# Binding glucose-1-phosphate adenylyltransferase with a minibinder

The target is bacterial glucose-1-phosphate adenylyltransferase, possibly a single domain of it: MGADYYQTLDDMRQDLKNGIPRVGIGEGSVIRRAIIDKNARIGNGARLLNEAGTVEAESEDKSYYIRDGIIIVPKNAVIKDGTVI

The starting binder has 93 residues: DNYYEDVINIDYDEKKKIYTIEIYPNKKYKKITIIFFKKIKKGNKEEIKIYMFDIDGKDSKKEAKKFKKKMFKVLGKLYKDDKKLFKELEKEI

Backbone model:
Amino acid sequence: MGADYYQTLDDMRQDLKNGIPRVGIGEGSVIRRAIIDKNARIGNGARLLNEAGTVEAESEDKSYYIRDGIIIVPKNAVIKDGTVI
Amino acid sequence: DNYYEDVINIDYDEKKKIYTIEIYPNKKYKKITIIFFKKIKKGNKEEIKIYMFDIDGKDSKKEAKKFKKKMFKVLGKLYKDDKKLFKELEKEI
């Protein structure tokens, strides 16, 4: 069991040594109070801030939800460049 | 330049049954807190093991405690089949 954690952590360290963030977030993006699930991709210049203070929402293409004011980008979802939430 | 404040990235490894949580509390904290947790069997009982450390392997429990419980509560709603597990994680923080 401990070996599984160690190997996962080692993979993360290698990614960071290469200067690549593990979270797939494009350049110039601003994100606050968000949960990003596995393999989600967030484009360049996205602003995921929920400044409107929406409590509950679901986007039309289901690329994101809002739950209790928190932005959720679900597994495998793609947030396009310049998206404002 | 990217800006993060109170951002979580979560992954679940189906084969290993391990949740991995990466916490980005804000840009003032340059460290990423990593939480691994899973159920384990201890005799006839189930126990939850939780590990909290940064990418250097140092204990990051204090950094994780600064993270807002609201985010973990929402996280438990996303993973309904493991709601009890995430509720216990919330208690650790």

The binder's first strand pairs with the target backbone from Ser29 to Lys38. Its first helix covers a hydrophobic patch of target Ile35, Ile70 and Ile72, bordered by the target's charged Arg33, Asp37 and Asp68.

All structures and outcomes here are computed predictions, not laboratory measurements. Each round makes replacements in the template, the best design so far. Residues belong to the binder unless assigned to the target.

## Round 1: Thr20Val and Tyr51Trp

Problem: Do Thr20Val and Tyr51Trp leave the target bound more firmly than the template does?

Solution: No, far less firmly, by prediction. In the template, Thr20 on strand 2 grazes target Met12, and Tyr51 on strand 4 rests against target Tyr5. The variant cannot be placed reliably. Tryptophan may be too bulky, but either replacement could be responsible.

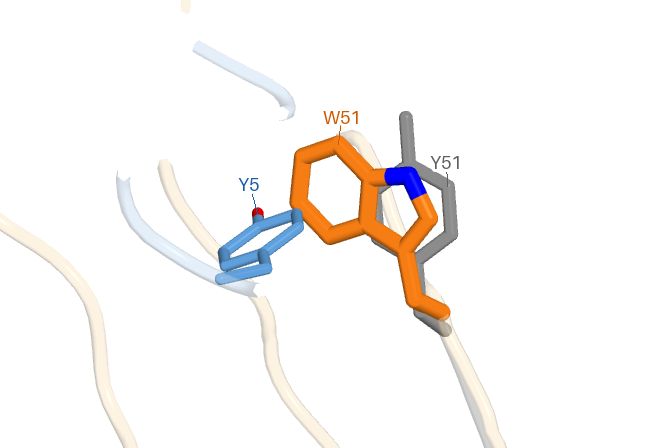
Tyr51Trp is overlaid on the template's pose with target Tyr5, showing the old side chain in gray, the new in orange and the target in blue. These views use one predicted model apiece and draw its polar contacts as dashes; the text follows the consensus of the predictions, so the two can differ.

## Round 2: Asp6Leu

Problem: Does Asp6Leu impair binding to the target?

Solution: Yes, predicted binding is severely impaired. Asp6 on strand 1 pairs with the backbone of target Arg33 and Ala34 and lies against that arginine. With leucine, no dependable pose emerges, suggesting that this spot prefers a small polar side chain.

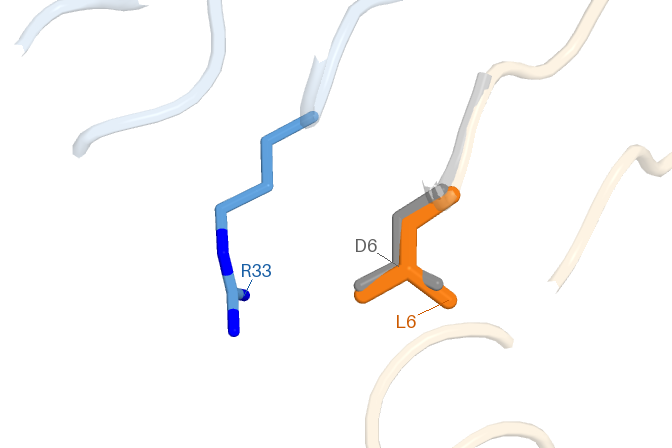
Asp6Leu is shown with target Arg33.

## Round 3: Asp1Glu and Lys70His

Problem: Is binding lower or higher after Asp1Glu and Lys70His?

Solution: Lower, as modelled. Position 1 only brushes the target either way. Lys70 on helix 1 touches target Asp68 and Ile70, while histidine keeps the latter contact and hydrogen-bonds to target Arg33 and Asp68. Meanwhile, Met71 trades target Arg33 for Ile35, and Val74 loses target Ile72. The altered packing may outweigh the new bonds, though neither replacement is tested alone.

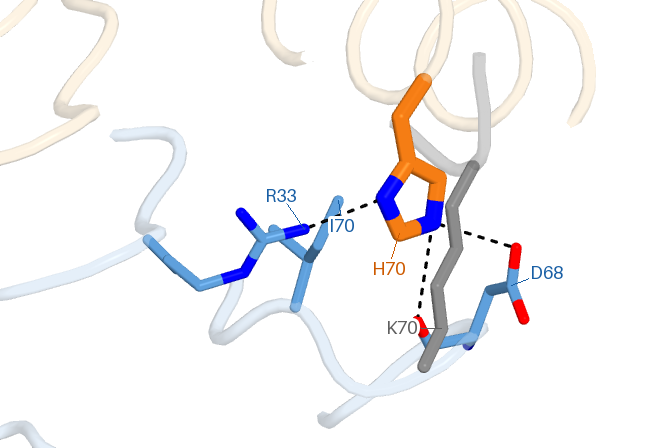
Lys70His is shown with target Arg33, Asp68 and Ile70.

## Round 4: Tyr3Asp and Val7Leu

Problem: Do Tyr3Asp and Val7Leu strengthen or weaken the complex?

Solution: They weaken it in the prediction. On strand 1, Tyr3 pairs with the target backbone and covers target Val30, while Val7 meets target Ile31 and Ile36. The variant's placement is uncertain. Both replacements remove residues that favor strands, so either could unsettle the pairing.

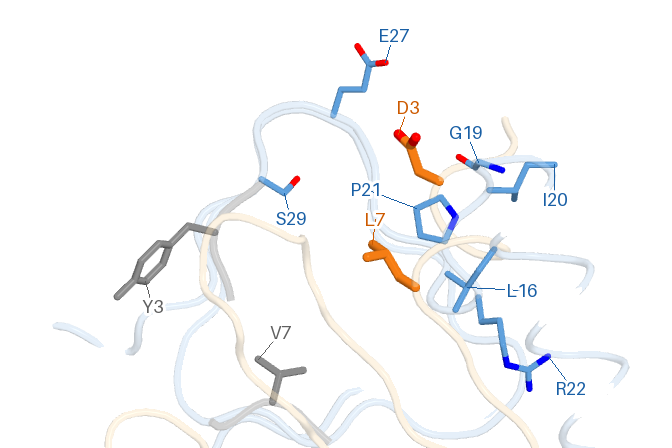
Tyr3Asp and Val7Leu are overlaid on the template's pose, with target residues including Ile20, Arg22, Glu27 and Ser29.

## Round 5: Ile10Leu and Asp54Glu

Problem: Gain, loss or no change from Ile10Leu and Asp54Glu?

Solution: A large predicted loss. Ile10 on strand 1 pairs with the backbone of target Ile36 and Lys38 and touches target Asp37. Asp54 on strand 4 has no lasting contact. No convincing complex forms, perhaps because isoleucine's beta-branched shape supports the strand, though the two effects cannot be separated.

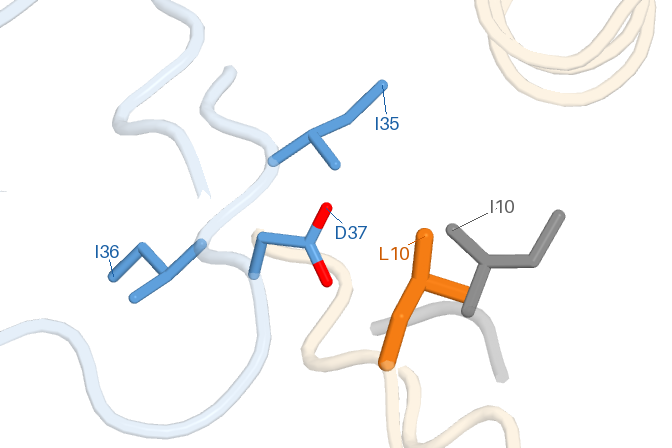
Ile10Leu is shown with target Ile35, Ile36 and Asp37.

## Round 6: Leu78Gly

Problem: Does Leu78Gly leave the target held more firmly?

Solution: No, the computed hold is much weaker. Leu78 on helix 1 covers target Ile35 and Ile72. Glycine removes that side chain and tends to destabilize helices, either of which could explain why the variant lacks a reliable pose.

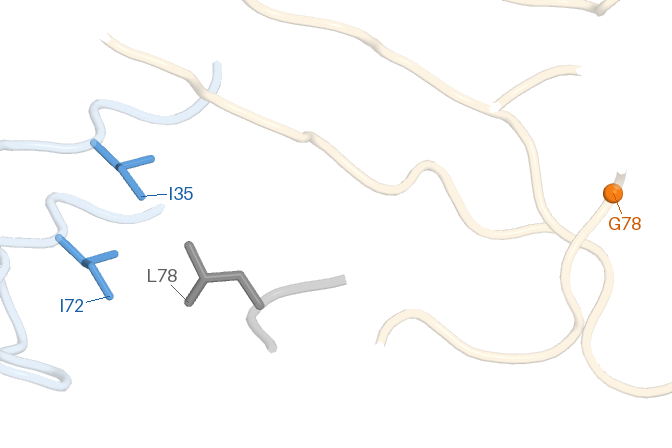
Leu78Gly is overlaid on the template's pose with target Ile35 and Ile72.

## Round 7: Asp6Pro and Lys16Arg

Problem: Do Asp6Pro and Lys16Arg impair binding?

Solution: Yes, modelled binding suffers greatly, and the pose becomes uncertain. Loop residue Lys16 only skims target Thr8, whereas Asp6 pairs with the target backbone. Proline lacks the amide hydrogen used in strand pairing, making it the likelier cause.

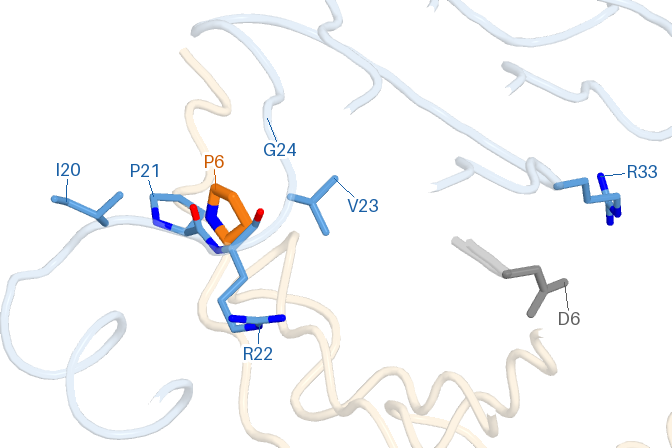
Asp6Pro is overlaid on the template's pose with target Ile20 through Gly24 and Arg33.

## Round 8: Ile10Arg

Problem: Is binding lower or higher after Ile10Arg?

Solution: Much lower, by prediction. Ile10 touches target Asp37, so arginine might seem to offer a salt bridge, yet no trustworthy pose results. As in round 5, the paired strand may need isoleucine's shape.

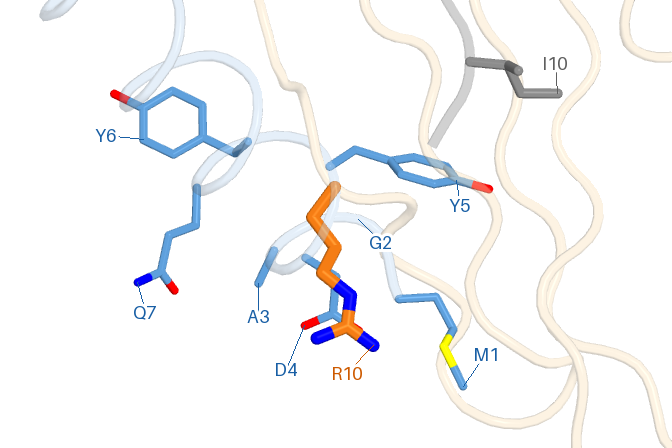
Ile10Arg is overlaid on the template's pose with target Met1 through Gln7.

## Round 9: Glu5Phe and Lys70Arg

Problem: Do Glu5Phe and Lys70Arg strengthen or weaken the complex?

Solution: They are predicted to weaken it greatly, leaving its geometry unresolved. Glu5 on strand 1 forms a salt bridge with target Arg32, which phenylalanine cannot make. Arg70 retains the positive charge that sits beside target Asp68, so the lost bridge is the more plausible, but unproven, cause.

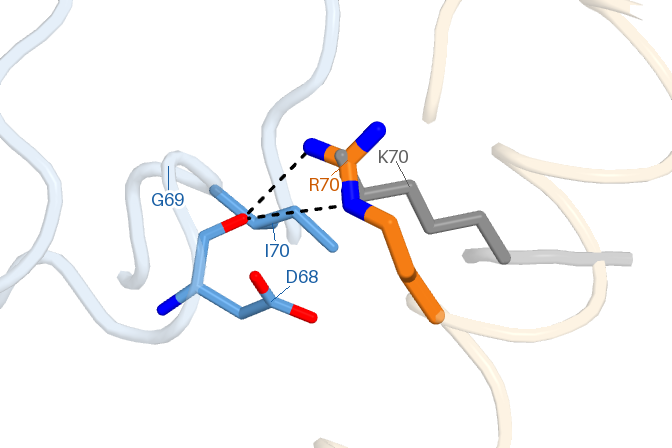
Lys70Arg is shown with target Asp68, Gly69 and Ile70.

## Round 10: Tyr79Asn

Problem: Gain, loss or no change from Tyr79Asn?

Solution: A large computed loss. Tyr79, in the loop after helix 1, hydrogen-bonds to target Asp37. Asparagine may be too short to substitute, although the variant gives no dependable structure to check.

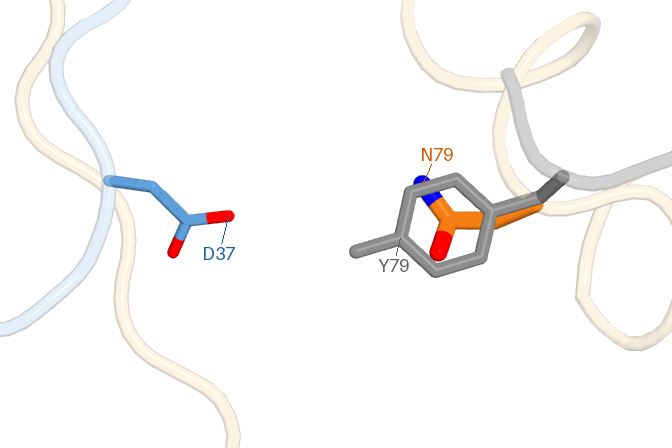
Tyr79Asn is shown with target Asp37.

## Round 11: Lys68Leu

Problem: Is the target bound more firmly after Lys68Leu?

Solution: No, less firmly in the model. Lys68 on helix 1 sits near the like-charged target Arg33, and leucine removes that repulsion without making a stable contact. Met71 gains target Ile35, while Ile55 loses target Leu16. These contacts do not clearly explain the decline. The starting design remains the template.

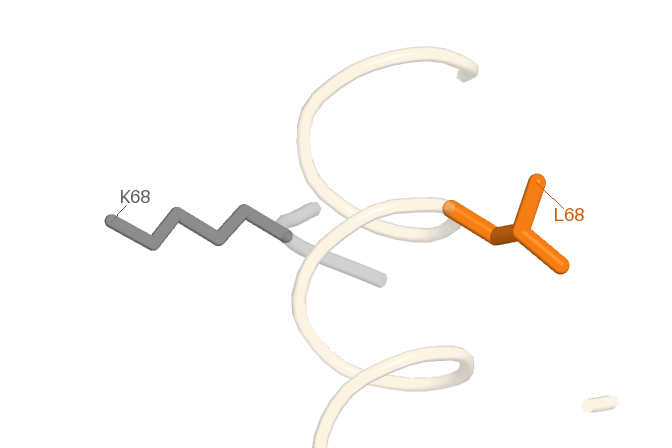
Lys68Leu is shown with the old binder laid onto the new pose and no target residue near enough to draw.

## Round 12: Asn9Phe

Problem: Does Asn9Phe impair binding?

Solution: No, it improves predicted binding. Asn9 on strand 1 touches target Val23 and hydrogen-bonds to the backbone of target Ile36. Phenylalanine instead lies against target Arg22, Ile25 and Ile36, and Phe53 gains contact with target Arg13. Covering this largely nonpolar surface seems worth more than the hydrogen bond. Asn9Phe joins the template.

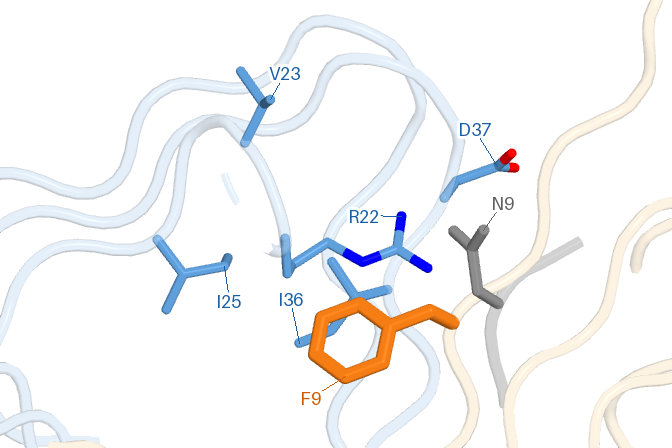
Asn9Phe is shown with target Arg22, Val23, Ile25, Ile36 and Asp37.

## Round 13: Asp6Asn and Glu92Leu

Problem: Is binding lower or higher after Asp6Asn and Glu92Leu?

Solution: Higher, as computed. In this template, Asp6 forms a salt bridge with target Arg33. Asparagine gives that up but keeps the packing and backbone pairing, suggesting that size and polarity matter more here than charge. Position 92 on helix 2 makes no lasting contact either way. The contacts leave the gain unexplained, and both replacements carry forward.

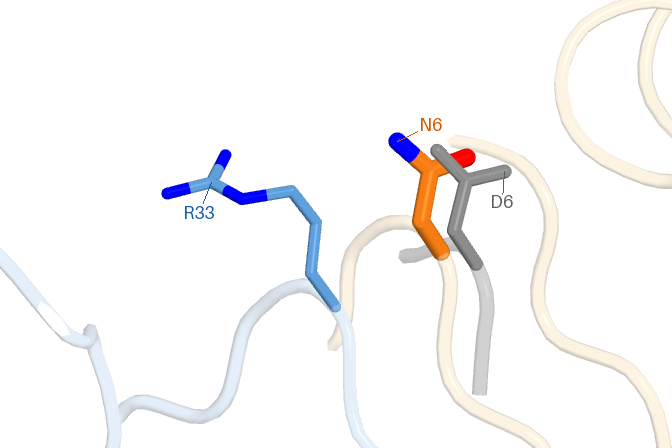
Asp6Asn is shown with target Arg33.

## Round 14: Phe53Met and Val74Ile

Problem: Do Phe53Met and Val74Ile strengthen or weaken the complex?

Solution: They strengthen the modelled complex. On helix 1, Ile74 keeps valine's contacts with target Ile35, Ile70 and Ile72 and also reaches target Arg67. On strand 4, Met53 loses phenylalanine's contact with target Leu16. Tyr12 gains a backbone hydrogen bond to target Lys38. Fuller coverage of the hydrophobic patch may help, but the gain belongs to the pair, and both enter the template.

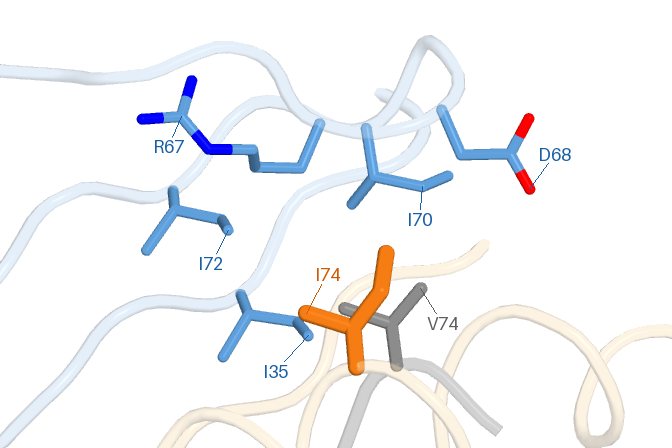
Val74Ile is shown with target Ile35, Arg67, Asp68, Ile70 and Ile72.

## Round 15: Tyr79His

Problem: Gain, loss or no change from Tyr79His?

Solution: A predicted loss. Tyr79 now touches and hydrogen-bonds to target Asp37 and Lys75, while histidine keeps only the bond to target Asp37. Asp11 also loses its salt bridge with target Lys38. New packing against target Met12, Arg13 and Leu16 apparently fails to compensate, and tyrosine stays.

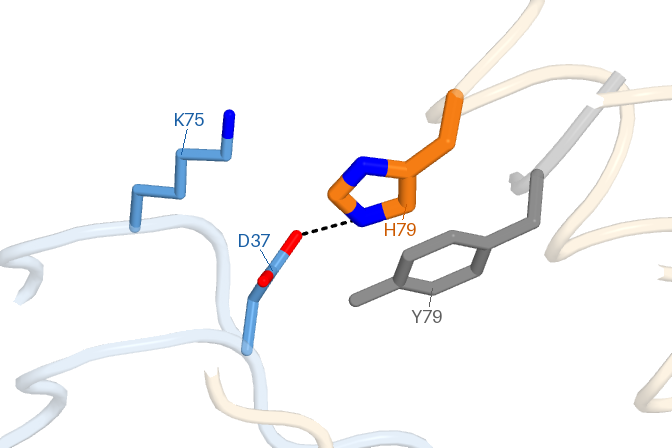
Tyr79His is shown with target Asp37 and Lys75.

## Round 16: Asp59Glu and Tyr79His

Problem: Do Asp59Glu and Tyr79His leave the target bound more firmly?

Solution: No, far less firmly, by prediction. His79 again bonds only to target Asp37, and Asp11 again loses its salt bridge. The steeper drop points to Asp59Glu, but contacts do not explain it, since neither residue at this loop position steadily touches the target.

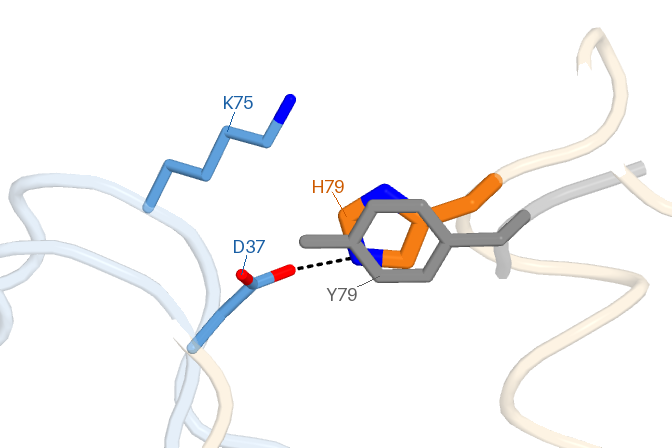
Tyr79His is drawn with target Asp37 and Lys75.

## Round 17: Tyr29Lys and Met71Asn

Problem: Do Tyr29Lys and Met71Asn impair binding?

Solution: Yes, expected binding falls sharply, and the binder cannot be reliably positioned. Loop residue Tyr29 has no persistent contact, whereas Met71 on helix 1 nestles against target Arg33, Ala34, Ile35 and Ile70. Short, polar asparagine probably suits that surface poorly, though Tyr29Lys may contribute.

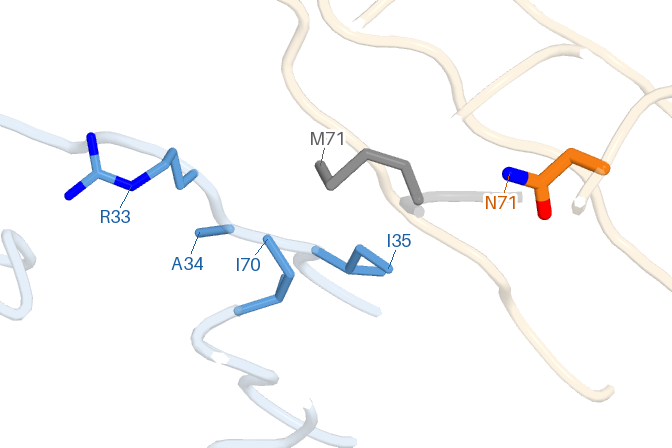
Met71Asn is overlaid on the template's pose with target Arg33, Ala34, Ile35 and Ile70.

## What this target wants

The best design comes from round 14 and carries Asp6Asn, Asn9Phe, Phe53Met, Val74Ile and Glu92Leu. It is predicted to bind far better than the start, with a confidently modelled interface.

Its sequence is: DNYYENVIFIDYDEKKKIYTIEIYPNKKYKKITIIFFKKIKKGNKEEIKIYMMDIDGKDSKKEAKKFKKKMFKILGKLYKDDKKLFKELEKLI

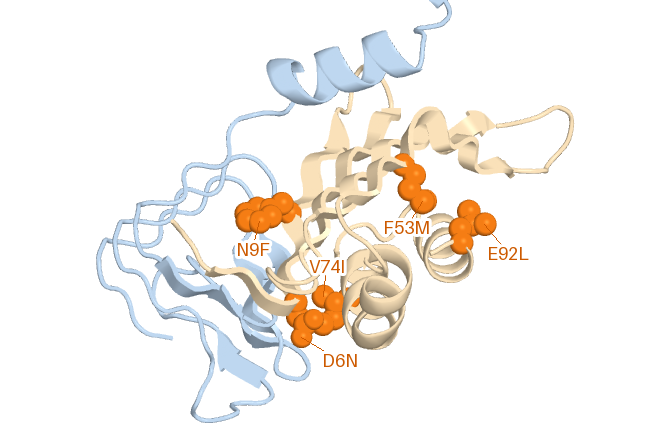
The whole complex shows the target in pale blue and the binder in pale orange, with side chains that differ from the start as orange spheres.

The predictions favor a first strand that pairs with target Ser29 through Lys38. Along it, they prefer a small polar residue at position 6, phenylalanine at 9 and isoleucine at 10. Tyr3, Val7 and the salt-bridging Glu5 and Asp11 also appear worth keeping, though none is tested alone.

Over the target's isoleucine patch, the predictions favor hydrophobic Met71, Ile74, Leu75 and Leu78. At its edges, Lys70 meets target Asp68, and Tyr79 reaches target Asp37 and Lys75.

They disfavor leucine at 6 or 68, arginine at 10, glycine at 78, and asparagine or histidine at 79. Paired replacements also caution against proline in the first strand and a short polar residue at 71.